# Side-chain swaps in a minibinder against the head-to-tail stopper

The binder covered a mixed surface on the head-to-tail stopper: a strand available for backbone pairing, an exposed methionine and phenylalanine, a cluster of basic side chains, and a helix bearing two glutamates and a tyrosine.

Target sequence: MSEFGGQTVTFVAYANTGTRKPLGGYQQSETLTAVTGCRHRPLSARETAEYDVNVATMVWKTTAPPEPAVLAARQHGEIRVDGVAYKIIAGPQHHVDMDGQPFKVTILSQRQTS

Starting minibinder, 78 residues: HVSEAALRRRAREEASLFDPREGRRRVRVRLAGEEVEIKIYPDPDPDPDGRPRASIFVRTSSGQRYSFTAKEEFQLRR

The predicted pose of the binder on its target:
């Protein structure tokens, strides 16, 4: 229902399969969920100070509707915006309205460098 | 511990008194034997509906944390 912007943010979920790799560990599967109605922008200077973010690298803020894929996102997870990958460094922070209903999720992230 | 509903009710009351020209409102109160910090800011993102909103962050001395959004309760100080 709520729309916070015109951007689509893709949420990436990884799960280990039951298949072992030859050198140890497990093969992972990737699930992509596109979520419309998002706003993805650089964190403002005021927000940087308030969130106590140690900012050697630019931090981005995503505001998203509380869809299941968004609610499942975790720190160190990945989102993609316009083909650019970002690593979640803080959040997701789940906001409810004054009636206790899920309203939005905010996420802080940084561009991944390959 | 303080219930989420009680914290939300107190946050609603504080949001109704919030003047966005202050930039931020920080209130420390005592509820159910705990110290509770309530921080209120104007929501920095545009609202697609055009209505003003406030972001509210609540923290208790026992470590509870909540985030709320005030919509209709948010108003300018008279």
């Amino acid at each position: 229902m709520s729309e916070f912007g015109g951007q689509t943010v893709t949420f990436v979920a990884y799960a280990n399969t039951g298949t072992r790799k030859p050198l140890g560990g497990y093969q992972q599967s990737e699930t992509l969920t596109a979520v419309t109605g998002c706003r993805h922008r650089p964190l403002s200077a005021r927000e940087t100070a308030e969130y106590d973010v140690n900012v050697a690298t630019m931090v981005w803020k995503t505001t998203a509707p509380p869809e299941p894929a968004v609610l499942a996102a975790r720190q160190h997870g990945e989102i993609r915006v316009d083909g650019v990958a970002y690593k979640i460094i803080a959040g997701p922070q789940h906001h409810v309205d004054m009636d206790g209903q899920p309203f939005k999720v905010t996420i802080l992230s940084q561009r991944q460098t390959s | 511990h303080v219930s989420e509903a009680a914290l939300r009710r107190r946050a609603r009351e504080e949001a109704s008194l919030f003047d966005p020209r202050e930039g931020r409102r920080r209130v420390r109160v005592r509820l159910a034997g705990e110290e509770v910090e309530i921080k209120i800011y104007p929501d920095p993102d545009p609202d697609p509906d055009g209505r003003p909103r406030a972001s509210i962050f609540v923290r208790t001395s026992s470590g509870q944390r909540y985030s709320f959004t005030a919509k209709e309760e948010f108003q300018l100080r008279r």

In the starting model, binder residues 67 to 69, on the fourth strand, paired with the target backbone at Val96. The binder's first helix lay against target Met98, its second strand faced target Glu50, and the following acidic loop met the basic cluster.

All structures and binding outcomes here were computed, and none was checked by experiment. Each mutant was built on the running best and compared with it, and every swap was in the binder.

## Arg8Phe and Asp43Ser

Together, Arg8Phe and Asp43Ser were predicted to weaken binding greatly. Binder Arg8 had hydrogen-bonded to the backbone of target Met98, while binder Asp43 had formed a salt bridge with target Lys104. Neither replacement could reproduce those interactions, but the mutant could not be placed reliably on the target, and neither swap could be blamed alone.

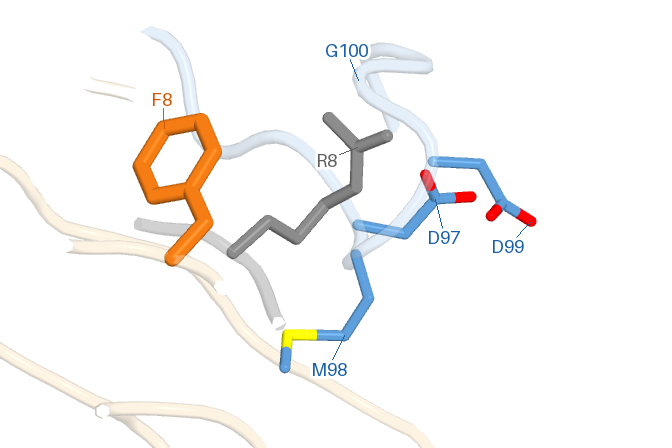
Arg8Phe beside target Asp97 to Gly100, with the old side chain gray, the new one orange and target residues blue. Only one of the repeated predictions is pictured each time, with dashes for its possible hydrogen bonds; a bond that most other predictions lack is treated as absent in the text.

## Arg53Leu and Ser67Ile

Predicted binding strengthened with Arg53Leu and Ser67Ile, and both were carried forward. In a binder loop, Leu53 rested against target Phe103 as arginine had. Binder Ile67 kept the backbone pairing and the contact with target His95, and also reached target Gln93. A branched side chain suited to strands may have helped, though the two swaps were not separated.

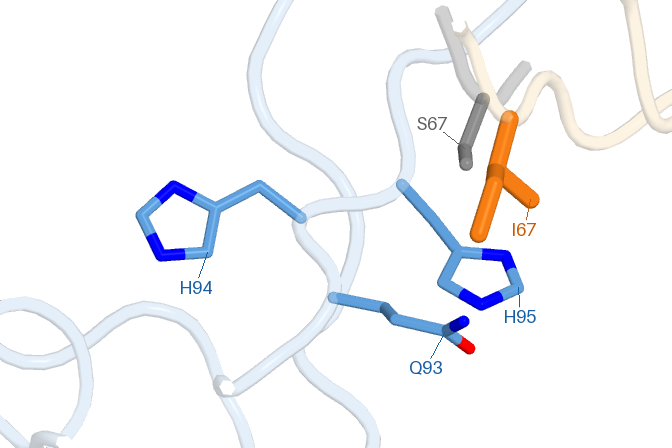
Ser67Ile with target Gln93, His94 and His95.

## Tyr41Arg and Pro44Asp

The mutant carrying Tyr41Arg and Pro44Asp was predicted to strengthen binding and became the running best. Where tyrosine had leaned on target Glu50, binder Arg41 formed a salt bridge with it and hydrogen-bonded to target Tyr51. Binder Asp44 added a hydrogen bond to target Ser44 and a salt bridge with target Arg46, although it sat near the like charge of target Glu47.

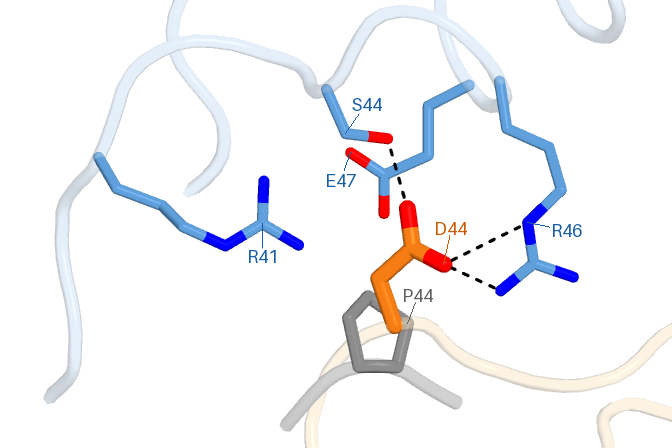
Pro44Asp among target Arg41, Ser44, Arg46 and Glu47.

## Asp44Ala

Asp44Ala left predicted binding about the same and was not kept. Alanine gave up the bonds to target Ser44 and Arg46, while binder Asp45 regained a salt bridge with target Lys61. That gain, or relief of repulsion from target Glu47, may have offset the loss. The result suggested that Tyr41Arg had supplied most of the preceding improvement.

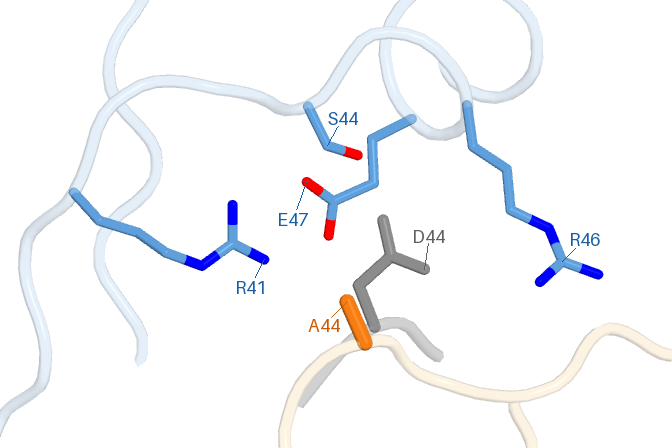
Asp44Ala near target Ser44, Arg46 and Glu47.

## Ile67Thr and Phe68Trp

Combining Ile67Thr with Phe68Trp sharply weakened predicted binding. Both sites lay on the binder's pairing strand, where Ile67 had contacted target Gln93 and His95, and Phe68 had covered target Val96 and Met98. Tryptophan may have been too bulky, but no dependable model of the complex emerged to show it.

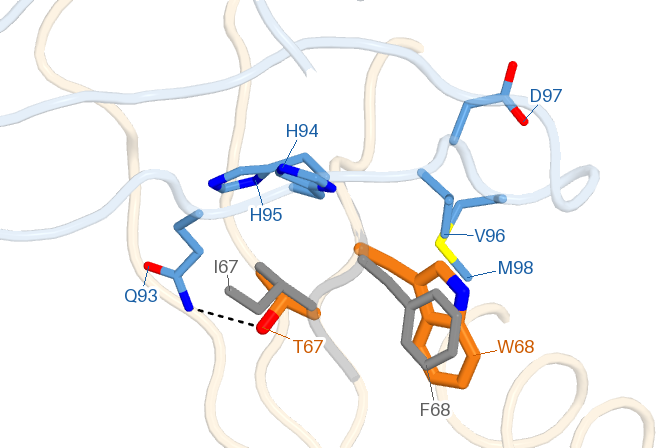
Ile67Thr and Phe68Trp along target Gln93 to Met98.

## Arg41Leu and Glu73Met

Binding was predicted to weaken with Arg41Leu and Glu73Met. Binder Leu41 still touched target Glu50, but could not pair with its charge and no longer engaged target Tyr51. In the binder's last loop, Met73 failed to hold the contact that glutamate had made with target Met98. Either loss could have mattered.

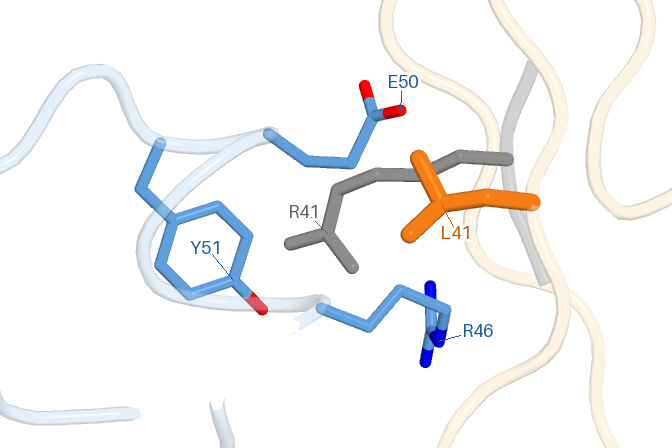
Arg41Leu facing target Arg46, Glu50 and Tyr51.

## Lys71Val

On its own, Lys71Val was predicted to weaken binding. This loop lysine had only grazed target Phe103, and valine made no lasting contact. Binder Arg41 also lost its hydrogen bond to target Tyr51, but the local contacts did little to explain the result.

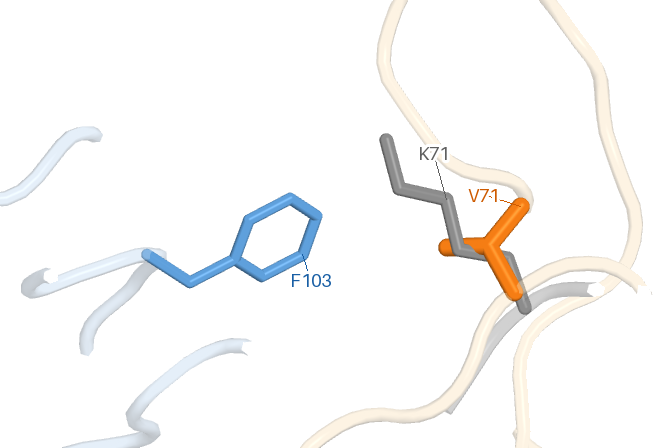
Lys71Val near target Phe103.

## Asp44Leu and Thr69Glu

Asp44Leu with Thr69Glu weakened modelled binding by a wide margin. Binder Leu44 lost the aspartate's contacts, and the backbone of binder Pro42 lost a hydrogen bond to target Arg46. Binder Glu69 kept the strand pairing and even gained a salt bridge with target Lys104. Since alanine had been tolerated at 44, the cost may have come from leucine's bulk or from replacing the strand-friendly threonine.

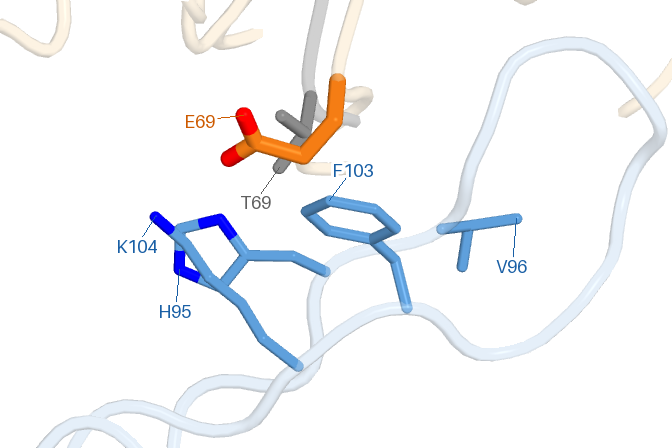
Thr69Glu with target His95, Val96, Phe103 and Lys104.

## Arg8Val and Arg41Lys

The swaps Arg8Val and Arg41Lys were predicted to weaken binding severely. Binder Arg8 had spanned target Met98 to Gly100 and, in this comparison, bonded to the backbone there; valine merely touched Met98. Binder Lys41 preserved the salt bridge with target Glu50 but lost target Tyr51. Arginine's broad hydrogen-bonding tip may have mattered at either site.

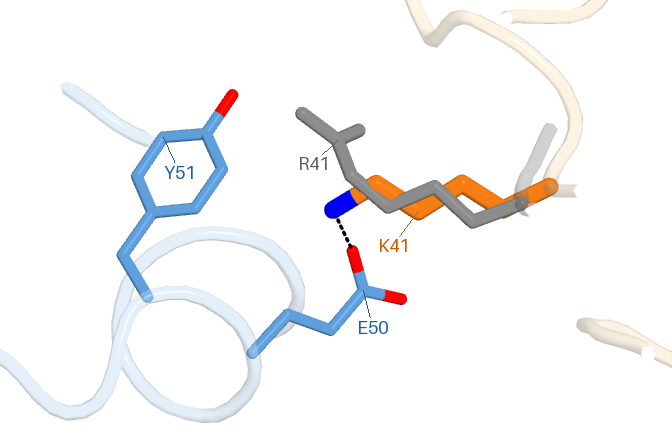
Arg41Lys opposite target Glu50 and Tyr51.

## Pro48His and Thr69Trp

Predicted binding became far weaker with Pro48His and Thr69Trp. Binder Pro48 had nestled against target Glu3 and Phe4, and binder Thr69 had hydrogen-bonded to target His95 while touching target Phe103. Larger rings might have crowded either site, although the mutant's placement was too uncertain to tell.

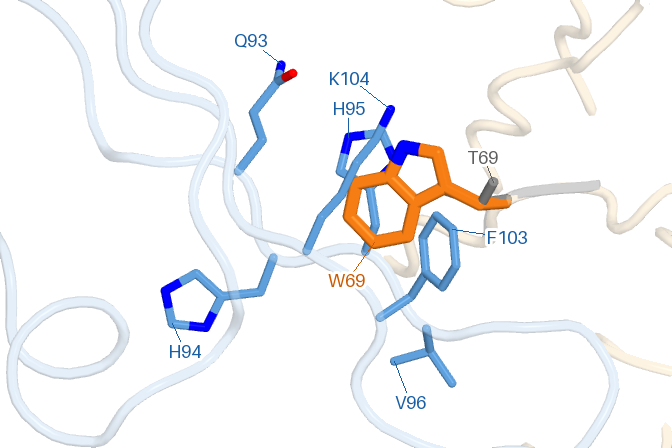
Thr69Trp, laid onto the earlier design's pose, with target His95, Val96 and Phe103.

## Arg41Asn

The single swap Arg41Asn was predicted to weaken binding. Asparagine hydrogen-bonded to target Glu50, but the salt bridge and the contacts with target Tyr51 were gone. This part of the target helix appeared to favor both positive charge and long reach.

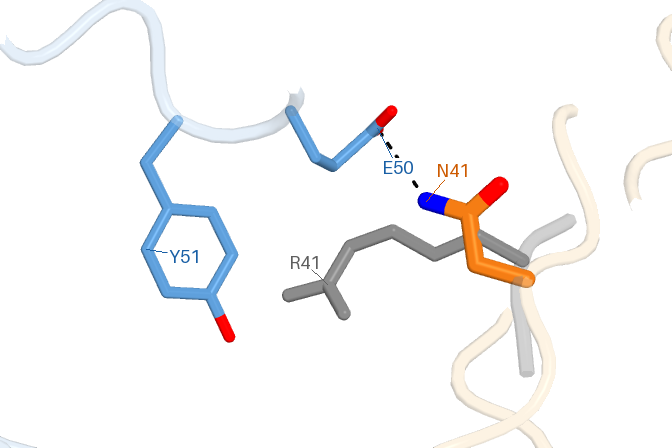
Arg41Asn beside target Glu50 and Tyr51.

## Leu53Thr

Leu53Thr strengthened predicted binding and joined the running best. Leucine had lain against target Phe103, whereas threonine only brushed target Lys104, so the contacts did not account for the gain. A large hydrophobic side chain seemed unnecessary at this loop position.

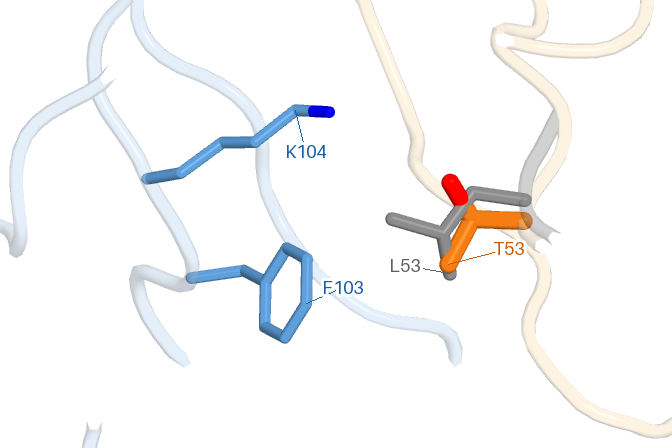
Leu53Thr with target Phe103 and Lys104.

## Arg12Lys

Arg12Lys made no clear difference to predicted binding, so arginine stayed. From the binder's helix, lysine still contacted target Met98 but lacked the salt bridge with target Asp99, which binder Arg8 now touched. That bridge appeared dispensable.

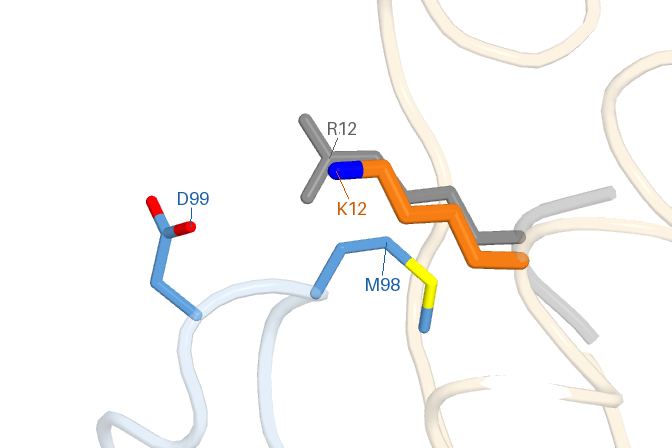
Arg12Lys next to target Met98 and Asp99.

## Ile67Thr

With Ile67Thr alone, predicted binding held steady, and the running best kept isoleucine. Threonine, also branched close to the backbone, retained the pairing with target Val96 and the contact with target His95 while losing target Gln93. This pointed to Phe68Trp as the likelier problem in the earlier pair, although binder residue 53 had changed in between.

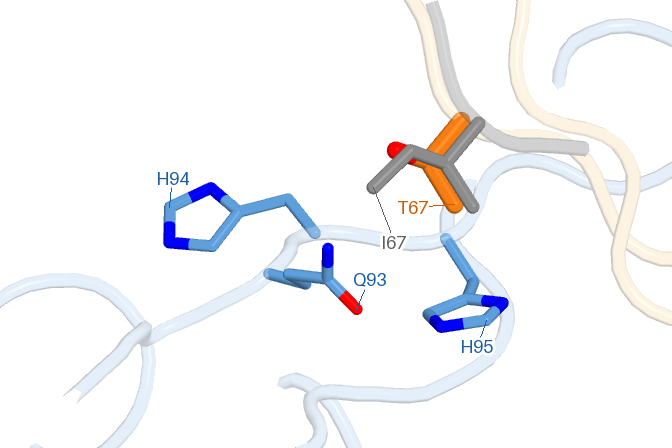
Ile67Thr alongside target Gln93, His94 and His95.

## Ile67Arg and Ala70Leu

A large weakening of binding was predicted for Ile67Arg with Ala70Leu. Binder Arg67 kept isoleucine's contacts and added a hydrogen bond to target His95, while binder Leu70, like alanine, scarcely reached target Met98. Binder Arg41 stopped packing against target Tyr51, but the contacts gave no clear reason for so large a drop.

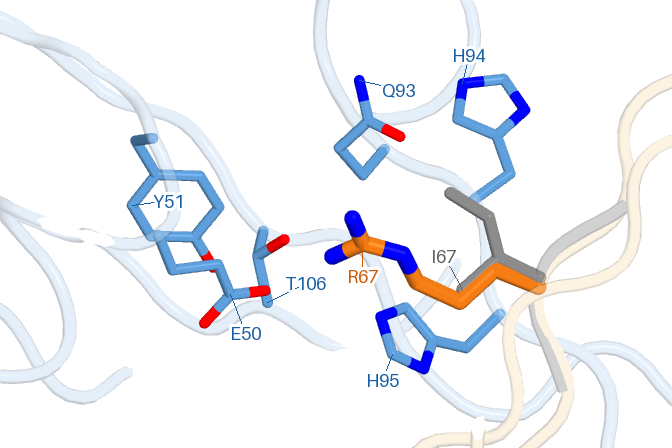
Ile67Arg with target Glu50, Tyr51, Gln93 and His95.

## Asp47Leu and Ile67Leu

Asp47Leu and Ile67Leu were together predicted to weaken binding. Binder Leu47 gained a contact with target Phe4, while neighboring Pro48 lost one with target Ser2. Binder Leu67 had the same partners as isoleucine. A shifted loop or the altered branching on the strand could have been responsible.

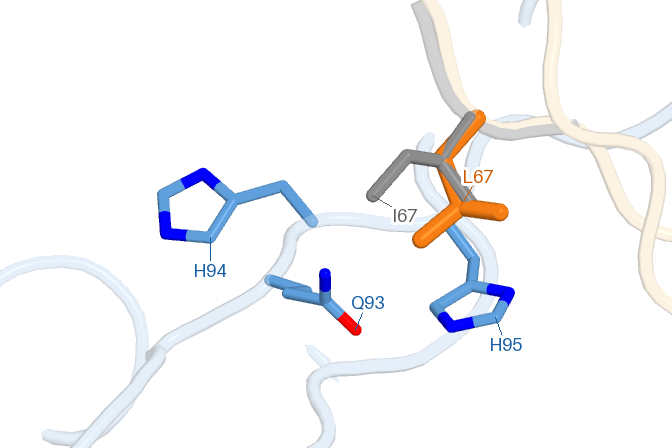
Ile67Leu against target Gln93, His94 and His95.

## Thr69Arg

By itself, Thr69Arg was predicted to weaken binding greatly. The backbone pairing survived and arginine reached target Asp97, but the hydrogen bond to target His95 disappeared. Binder Phe68 and Lys71 also lost contact with target Met98 and Phe103, respectively. The longer side chain probably disturbed how the strand sat, which would also fit the mutants containing glutamate or tryptophan here.

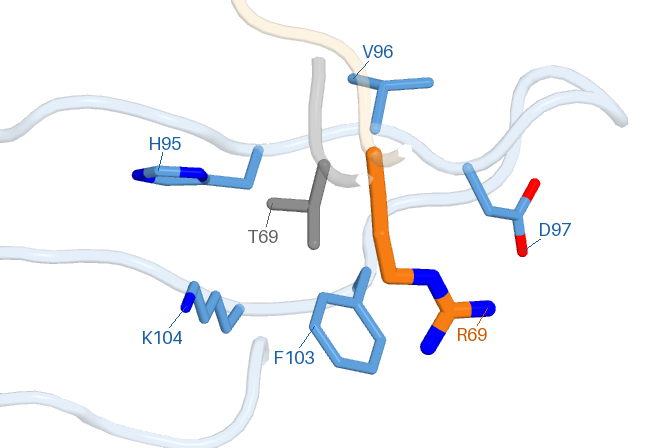
Thr69Arg among target His95, Val96, Asp97 and Phe103.

## Asp44Ser and Pro48Ala

Modelled binding weakened when Asp44Ser was paired with Pro48Ala. Binder Ser44 hydrogen-bonded to target Arg46 and Glu47, though binder Pro42 lost its backbone bond to that arginine. Binder Pro48 had touched target Ser2, Glu3, Phe4 and Phe103, whereas alanine reached only Glu3. Given the tolerance for alanine at 44, losing proline seemed the likelier cause.

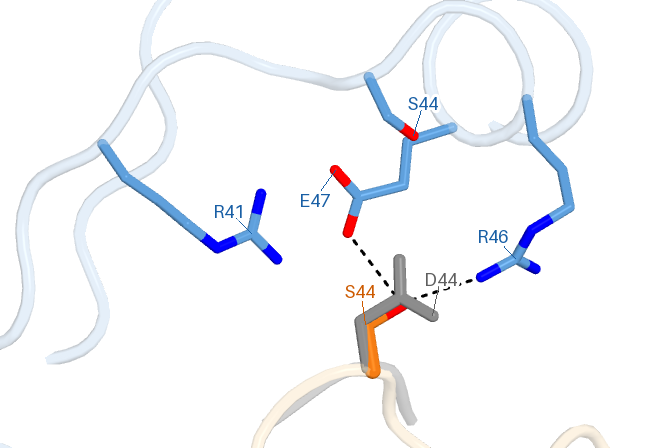
Asp44Ser near target Ser44, Arg46 and Glu47.

## The overall best and the target's preferences

The best design was the Leu53Thr mutant, which differed from the start by Tyr41Arg, Pro44Asp, Arg53Thr and Ser67Ile. It was predicted to bind far more strongly than the starting design, and its interface was modelled with confidence.

Final sequence: HVSEAALRRRAREEASLFDPREGRRRVRVRLAGEEVEIKIRPDDDPDPDGRPTASIFVRTSSGQRYIFTAKEEFQLRR

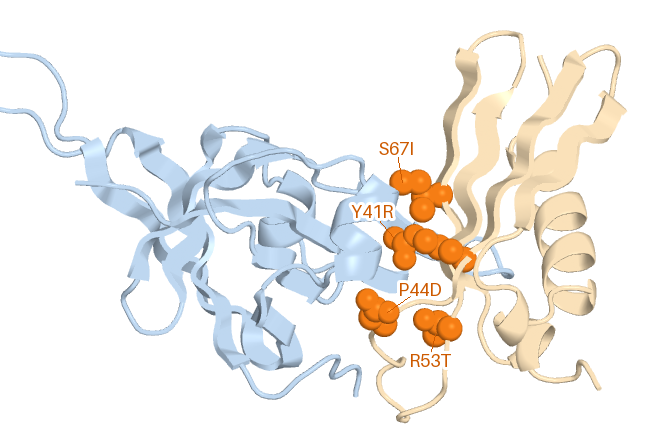
The final complex, with the target pale blue, the binder pale orange and side chains that differ from the start as orange spheres.

The predictions favored a binder strand paired with target Val96, carrying isoleucine or threonine at 67, phenylalanine at 68 and, especially, threonine at 69. They also favored arginine at binder position 41, where it engaged both target Glu50 and Tyr51, along with threonine over leucine at 53 and lysine over valine at 71. Binder Arg8 against the target's Met98 loop and Pro48 against its N-terminus looked worth keeping, though that evidence came only from paired swaps. Binder Asp43 and Asp45 complemented the basic cluster but were never varied alone, while position 44 tolerated alanine and 12 tolerated lysine.

The predictions argued against long or bulky side chains at binder position 69, shorter neutral ones at 41 and, less certainly, tryptophan at 68. Extra salt bridges or hydrogen bonds did not reliably improve predicted binding; the favored designs kept a well-fitted pairing strand and an arginine reaching the target helix.